Engineer: The target is a DUF4174 domain-containing protein from Alphaproteobacteria: MFDQYHWKYRLLIYYYDHSDKNNKDLIKSEKFISKNKDAVDERKIIFLPINNIDSAWVLADIFNKNGFGFYLIGLDGQIKKFSKKISLLDNLFSIIDNMPMRQSEIKNYVPTQ

The starting nanobody, numbered sequentially along its chain, is: QVQLQESGGGVVGPGGSLRLACAFSGRTSSINAFAWFRQTPGEERDFVAAIRGSDGRTSYGDFVEGRFTITRDNAKNTVNLQMNFLKPEDTADYYCAAVPKSNTVYPEFYWGQGTQVTVSS

The predicted pose of the binder on its target:
Amino acid sequence: MFDQYHWKYRLLIYYYDHSDKNNKDLIKSEKFISKNKDAVDERKIIFLPINNIDSAWVLADIFNKNGFGFYLIGLDGQIKKFSKKISLLDNLFSIIDNMPMRQSEIKNYVPTQ
Amino acid sequence: QVQLQESGGGVVGPGGSLRLACAFSGRTSSINAFAWFRQTPGEERDFVAAIRGSDGRTSYGDFVEGRFTITRDNAKNTVNLQMNFLKPEDTADYYCAAVPKSNTVYPEFYWGQGTQVTVSS
Repeated sequence: MFDQYHWKYRLLIYYYDHSDKNNKDLIKSEKFISKNKDAVDERKIIFLPINNIDSAWVLADIFNKNGFGFYLIGLDGQIKKFSKKISLLDNLFSIIDNMPMRQSEIKNYVPTQ
Repeated sequence: QVQLQESGGGVVGPGGSLRLACAFSGRTSSINAFAWFRQTPGEERDFVAAIRGSDGRTSYGDFVEGRFTITRDNAKNTVNLQMNFLKPEDTADYYCAAVPKSNTVYPEFYWGQGTQVTVSS
């Protein structure tokens, strides 16, 4: 069902209350994605705004545990970062660029032991 | 762990109704939601409806257009799908699913065996 993104994309999920008619963070998030399209595409990021009533995505248990907010999901489907605050976006690309799989994408990452 | 058995499929004319039932057993404390999906040959499974265990909230696929209703009966351990105003496009295998609690957005669902719904002229 949700497998189309698995191992292909990183997800930035914004989980928000459907009843919030003037959701400024949703609007700002959409503008951030559009403004930074090349950086988003380079890092294989899909932005998914999800409200609490409209989608099979609400079946994912991660929303019951953390509530409304921003979820950065790695290629493997696990939460890499959660924040209630949109300020996560200020560091989005640096957070992703420090991940081992991202470094392997850029430079053929070799772990030190 | 969780076992699911569908029933209630069959053949019905356009505009008709069917009620599907999914009997579930096993450890439901590890389950986040129950859902119905449908599949036609050669296609991926389409989301039909879901009911969340924690609060009973429901969600429906866009093609449902208000025609189907998902409910859960805790006394009978069933999840039911009332399907009204059926169209030929609703012809498919219908699967019950249990969605486990998980820290991933790609949980491994528990699936029933499916029940065929055929809407024919």

Where do they meet?

Analyst: The nanobody covers the target's largely helical stretch from Asn52 to Asn64, while CDR3 also reaches the target's N-terminal loop and Gly77. Every structure and effect on binding here is computed, not measured.

Engineer: Each trial alters the parent, our best nanobody so far. What does p.Arg57Lys/p.Tyr106Trp do?

Analyst: Predicted binding is weaker, so the parent stays. In CDR2, lysine loses arginine's hydrogen bond to the backbone of target Asn52. In CDR3, tryptophan reaches target Leu11 but gives up Asp3, Asp76, Gly77 and a hydrogen bond to the His6 backbone. Either swap could be responsible.

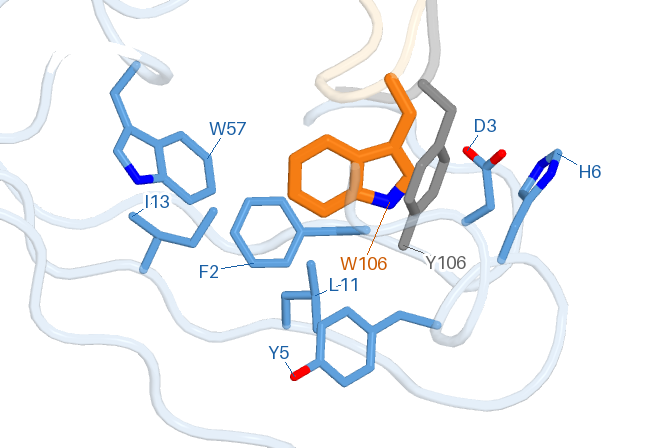
The p.Tyr106Trp swap near target Phe2, Tyr5, His6 and Leu11, with the old side chain gray, the new one orange and target residues blue. These views use one predicted model apiece and draw its polar contacts as dashes; the text follows the consensus of the predictions, so the two can differ.

Engineer: And p.Ser59Ile/p.Asn103Gly, in CDR2 and CDR3?

Analyst: This design is far more likely to bind, by the model, and becomes the parent. Isoleucine trades serine's hydrogen bond to the target's Ser55 backbone for contact with Ile53 and Asp54. Glycine drops a bond to target Lys65, but its backbone bonds to Asp61. Binder Val105 and Tyr106 gain hydrophobic partners, suggesting a better-seated loop, though neither swap is isolated.

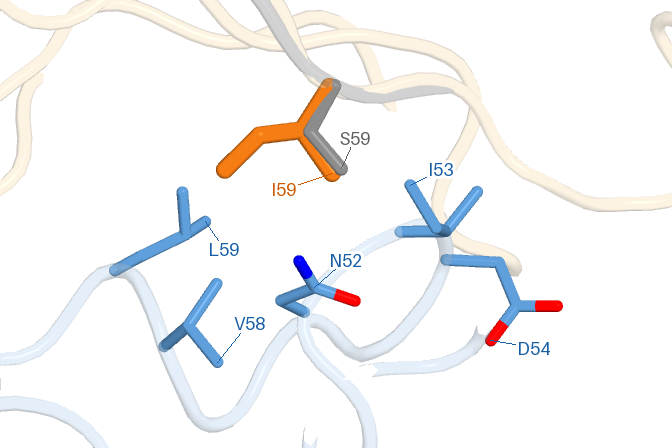
The p.Ser59Ile swap beside target Ile53 and Asp54, with the old binder laid onto the new pose.

Engineer: What about p.Phe109Tyr in CDR3?

Analyst: Predicted binding is stronger, and the swap is kept. The parent's phenylalanine has no steady target contact, whereas tyrosine rests against target Met1 and Phe2. Its hydroxyl may help position the ring, though no hydrogen bond to the target appears.

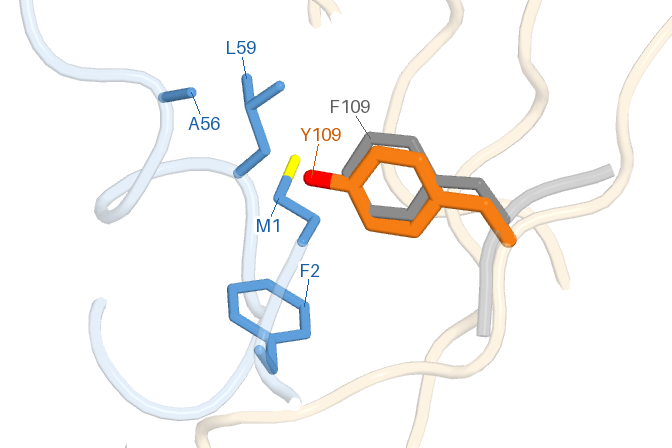
The p.Phe109Tyr swap near target Met1 and Phe2.

Engineer: How does p.Gly103Asn/p.Tyr106Gly fare?

Analyst: It is much less likely to bind, by the model, and no reliable pose emerges. In the parent, Gly103 bonds to target Asp61, and Tyr106 nestles among target Phe2, Tyr5, His6, Leu11, Trp57 and Gly77. Removing that ring is plausibly costly, but restoring asparagine may also contribute.

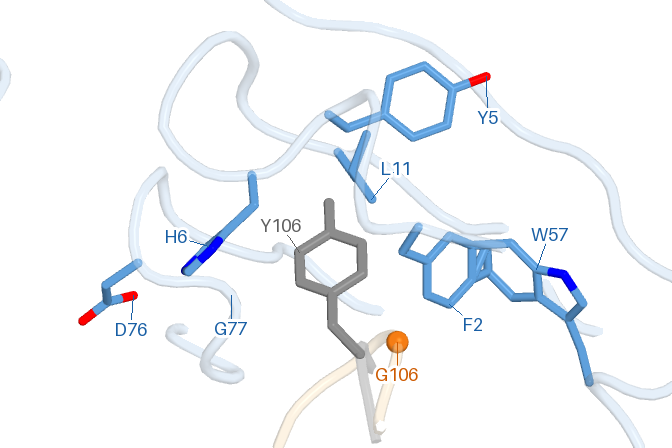
The p.Tyr106Gly swap amid target Phe2, Tyr5, His6 and Trp57.

Engineer: Take p.Asn32His/p.Tyr109Lys.

Analyst: Predicted binding becomes far weaker. In CDR1, Asn32 hydrogen-bonds to target Asn64 and the Leu59 backbone; histidine loses both, bonding to the Val58 backbone instead. Lysine abandons target Met1 and Phe2 and only grazes Asp3. Framework and CDR2 contacts shift too, so the damage cannot be assigned to one swap.

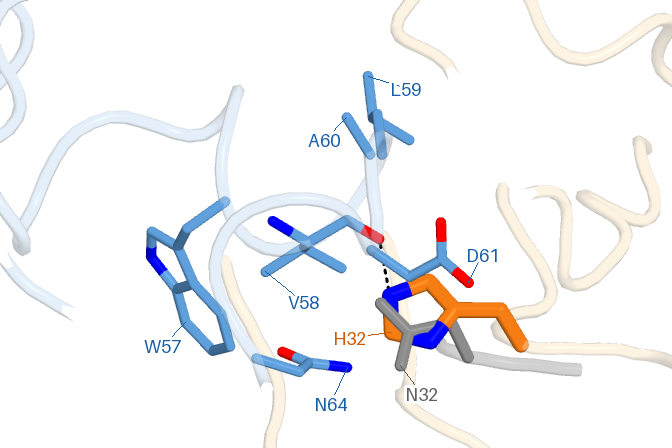
The p.Asn32His swap beside target Val58, Leu59, Asp61 and Asn64.

Engineer: What happens with p.Tyr106Gln?

Analyst: The nanobody is far less likely to bind, by the model, which cannot place it with confidence. Glutamine is polar but lacks tyrosine's broad, flat face, which probably matters among the target's aromatic side chains.

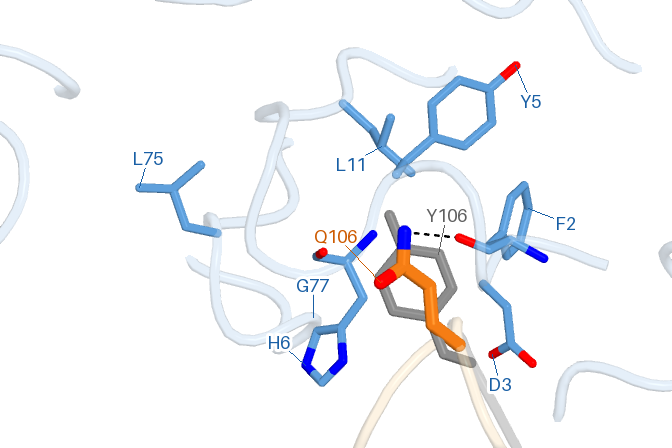
The p.Tyr106Gln swap near target Phe2, Tyr5, His6 and Leu11.

Engineer: And p.Asn32Arg?

Analyst: Much weaker binding is predicted, with no dependable pose. Asparagine's short amide lies against target Asp61 while bonding to Leu59 and Asn64. Arginine might seem a match for that aspartate, but is probably too long to keep this arrangement.

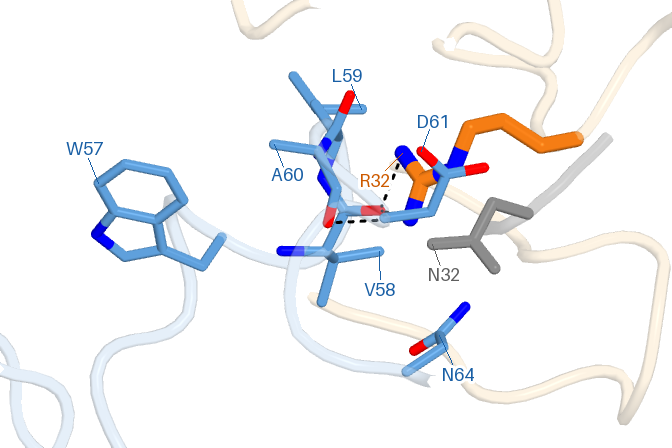
The p.Asn32Arg swap near target Leu59, Asp61 and Asn64.

Engineer: What does p.Lys101Gly do in CDR3?

Analyst: It leaves predicted binding far weaker. Lysine lies along target Asp61, which glycine hardly reaches, and a new contact between binder Arg52 and target Asn64 does not compensate. Lost packing, lost positive charge and a floppier loop are all possible causes.

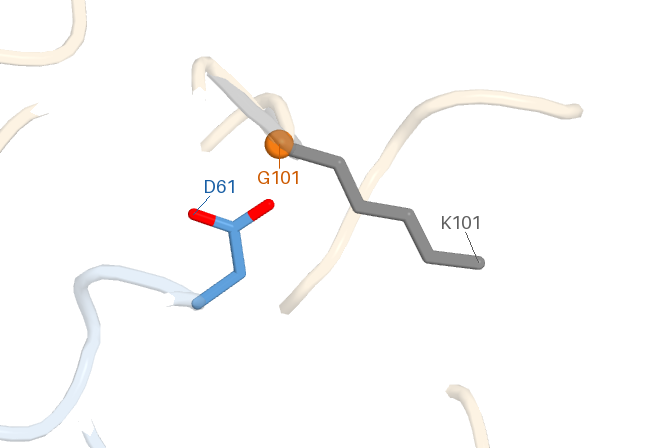
The p.Lys101Gly swap beside target Asp61.

Engineer: How about p.Tyr106His?

Analyst: By the model, this variant is much less likely to bind, and its pose is uncertain. Histidine is aromatic, but smaller and more polar than tyrosine, so it may fill the space by target Phe2, Leu11 and Trp57 poorly.

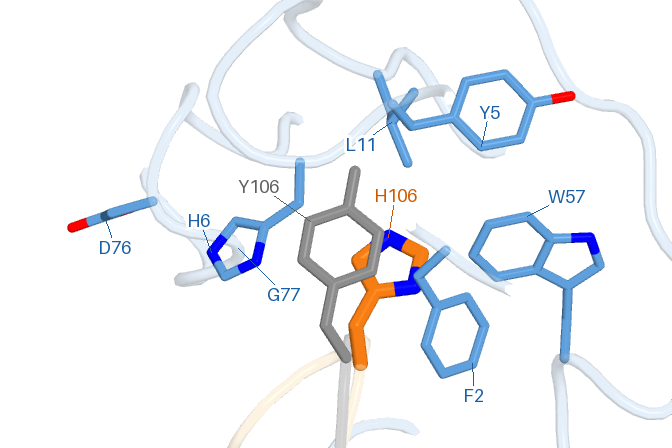
The p.Tyr106His swap near target Phe2, Leu11 and Trp57, with the variant laid onto the parent's pose.

Engineer: Consider p.Ala33Ile/p.Ser102Ala, in CDR1 and CDR3.

Analyst: Predicted binding is far weaker. Isoleucine makes fuller contact with target Leu59, and Ala102 keeps serine's backbone bond to target Asp61. However, binder Asn32 loses its bond to target Asn64, Val99 leaves Leu59, and Lys101 leaves Asp61. Added bulk may displace these neighbours, or the missing hydroxyl may unsettle the loop.

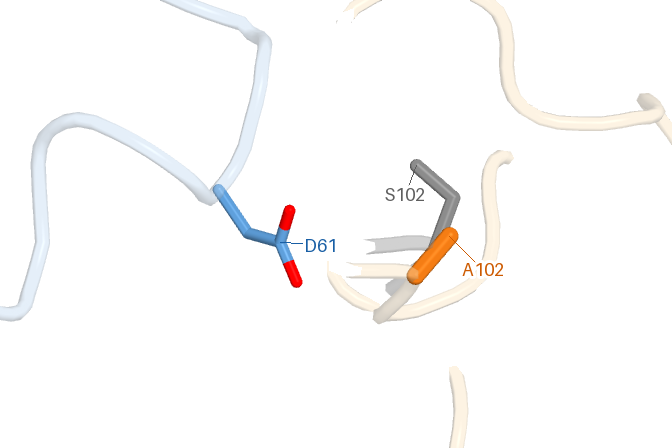
The p.Ser102Ala swap beside target Asp61.

Engineer: And p.Asn32Tyr/p.Tyr106Phe?

Analyst: The pair makes the nanobody far less likely to bind, by the model, with no trustworthy pose. A bulky ring replaces the amide that bonds to target Leu59 and Asn64, while position 106 loses only its hydroxyl. This trial cannot show whether phenylalanine alone is tolerated.

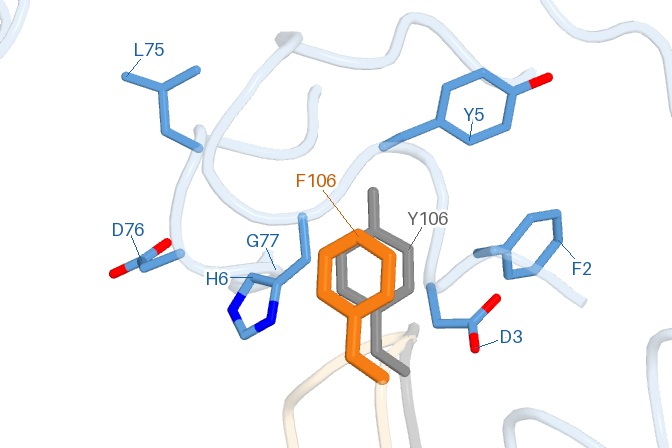
The p.Tyr106Phe swap near target Phe2, Tyr5 and His6.

Engineer: What about p.Arg57Lys by itself?

Analyst: Predicted binding is essentially unchanged, and the parent keeps arginine. Both side chains merely brush target Asn52. That hints that tryptophan caused the first trial's loss, but arginine still made a hydrogen bond in that parent, so doubt remains.

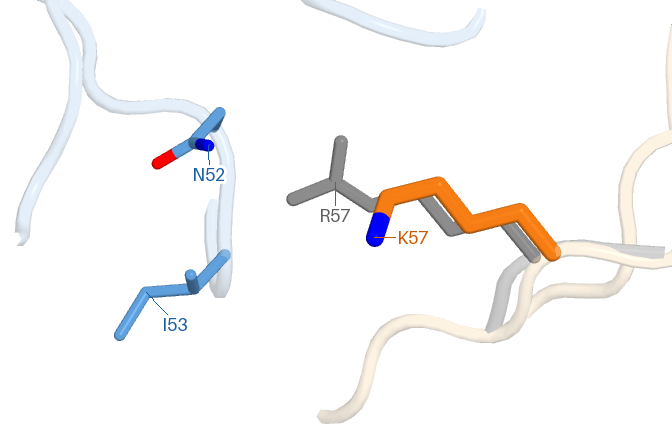
The p.Arg57Lys swap near target Asn52 and Ile53.

Engineer: How does p.Arg52Phe in CDR2 fare?

Analyst: It is more likely to bind, by the model, and becomes the parent. Arginine hydrogen-bonds to target Asn64; phenylalanine instead lies across Val58, Leu59 and Asn64. Covering the helix's hydrophobic side chains apparently outweighs losing that bond and binder Thr104's contact with target Gly77.

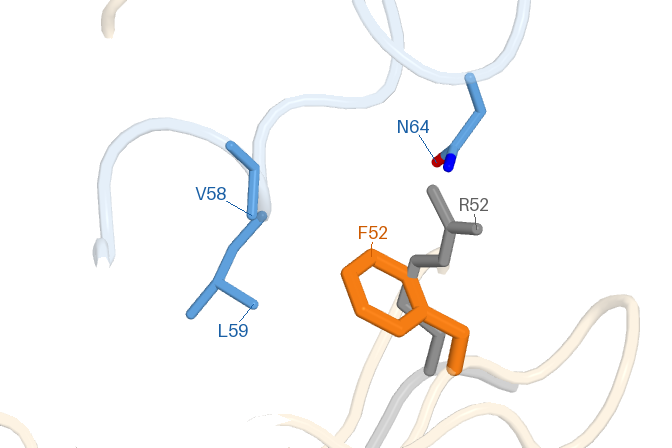
The p.Arg52Phe swap beside target Val58, Leu59 and Asn64.

Engineer: And p.Thr104Asp in CDR3?

Analyst: Weaker binding is predicted. Threonine lightly touches target Ala60, Ile62, Gly77 and Gln78. Aspartate settles against Gln78, while binder Phe52 loses contact with target Asn64. A negative charge may sit badly near the target's hydrophobic Ile62 and acidic Asp61.

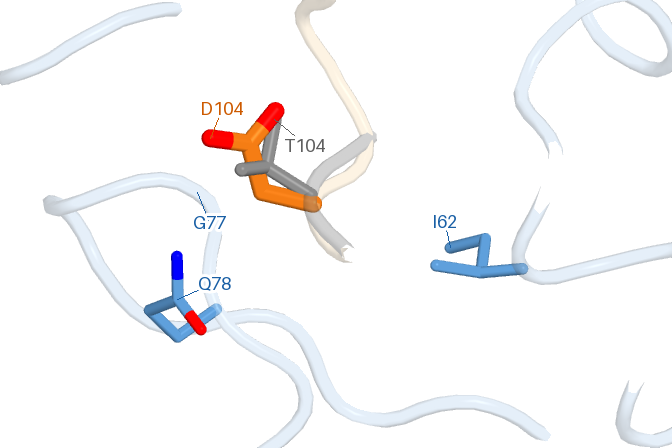
The p.Thr104Asp swap near target Ile62, Gly77 and Gln78.

Engineer: What comes of p.Lys101Gly/p.Pro107Ile?

Analyst: Predicted binding is much weaker. Lys101 meets target Asp61 and Pro107 meets target Ala60, but neither replacement holds a steady contact. Binder Val105 and Tyr106 also lose target Phe63 and Leu11, respectively. The glycine swap is damaging alone in an earlier parent, so proline's share is unclear.

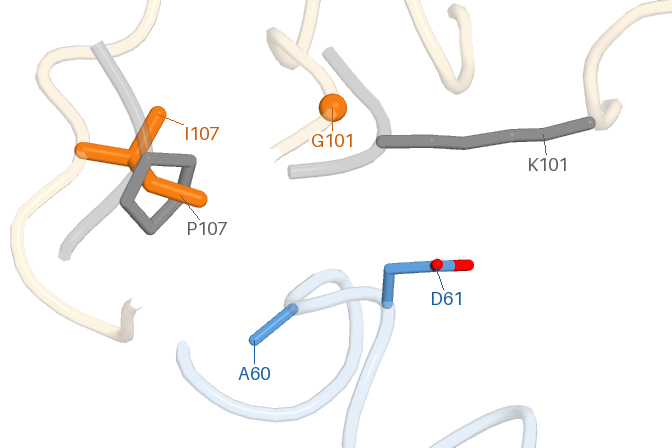
The p.Lys101Gly/p.Pro107Ile swaps near target Ala60 and Asp61.

Engineer: And p.Asn32Gln/p.Pro107Gln?

Analyst: This design is far less likely to bind, by the model, and has no convincing pose. An extra methylene may misplace the amide that bonds to target Leu59 and Asn64, while losing proline beside target Ala60 may loosen CDR3. Their effects cannot be separated.

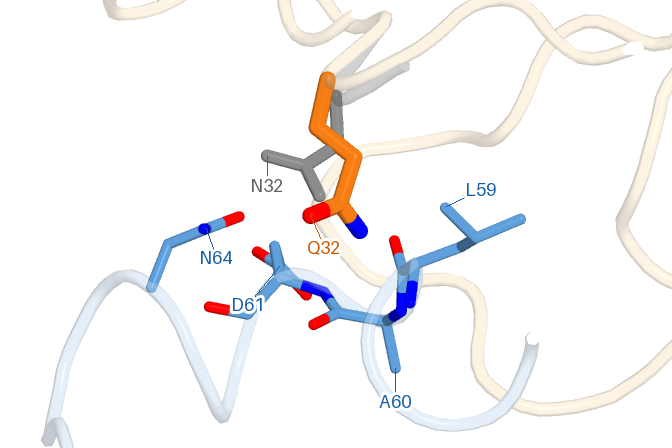
The p.Asn32Gln swap near target Leu59, Asp61 and Asn64, with the variant laid onto the parent's pose.

Engineer: Which design is best overall?

Analyst: The one carrying p.Arg52Phe/p.Ser59Ile/p.Asn103Gly/p.Phe109Tyr, with a confidently modelled interface and far stronger predicted binding than the start: QVQLQESGGGVVGPGGSLRLACAFSGRTSSINAFAWFRQTPGEERDFVAAIFGSDGRTIYGDFVEGRFTITRDNAKNTVNLQMNFLKPEDTADYYCAAVPKSGTVYPEYYWGQGTQVTVSS

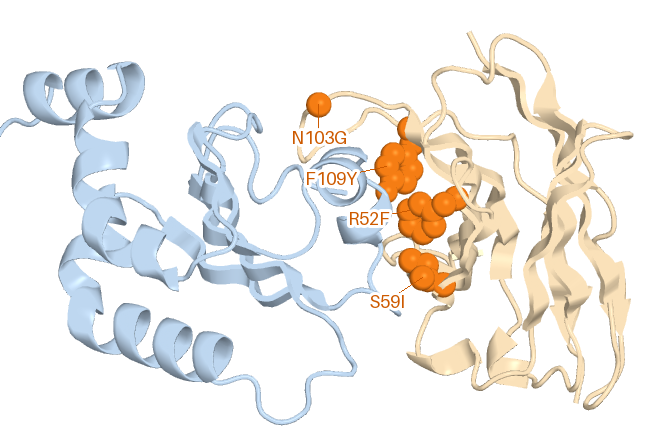
The final complex, with the target pale blue, the binder pale orange and side chains that differ from the start as orange spheres.

Engineer: What does this target want from a binder?

Analyst: The predictions favor hydrophobic cover for target Leu59, supplied by binder Phe37, Phe47, Ala50, Phe52 and Val99. Binder Val105 sits against target Trp57, Ile62, Phe63 and Ile73 and pairs backbones with Gly77, while Tyr106 fills the neighbouring aromatic patch. Tyrosine is also favored at binder position 109, although its contacts are not steady in the final model.

On the polar side, they favor the short amide of binder Asn32, with Lys101 and the backbones of Ser102 and Gly103 around target Asp61. Gly103 is favored together with Ile59, which meets target Ile53. Binder position 57 accepts arginine or lysine.

They disfavor smaller polar replacements for binder Tyr106, glycine at 101 and aspartate at 104. Larger residues at 32, bulk at 33 and replacing Pro107 also look risky, though most of that evidence comes from paired swaps.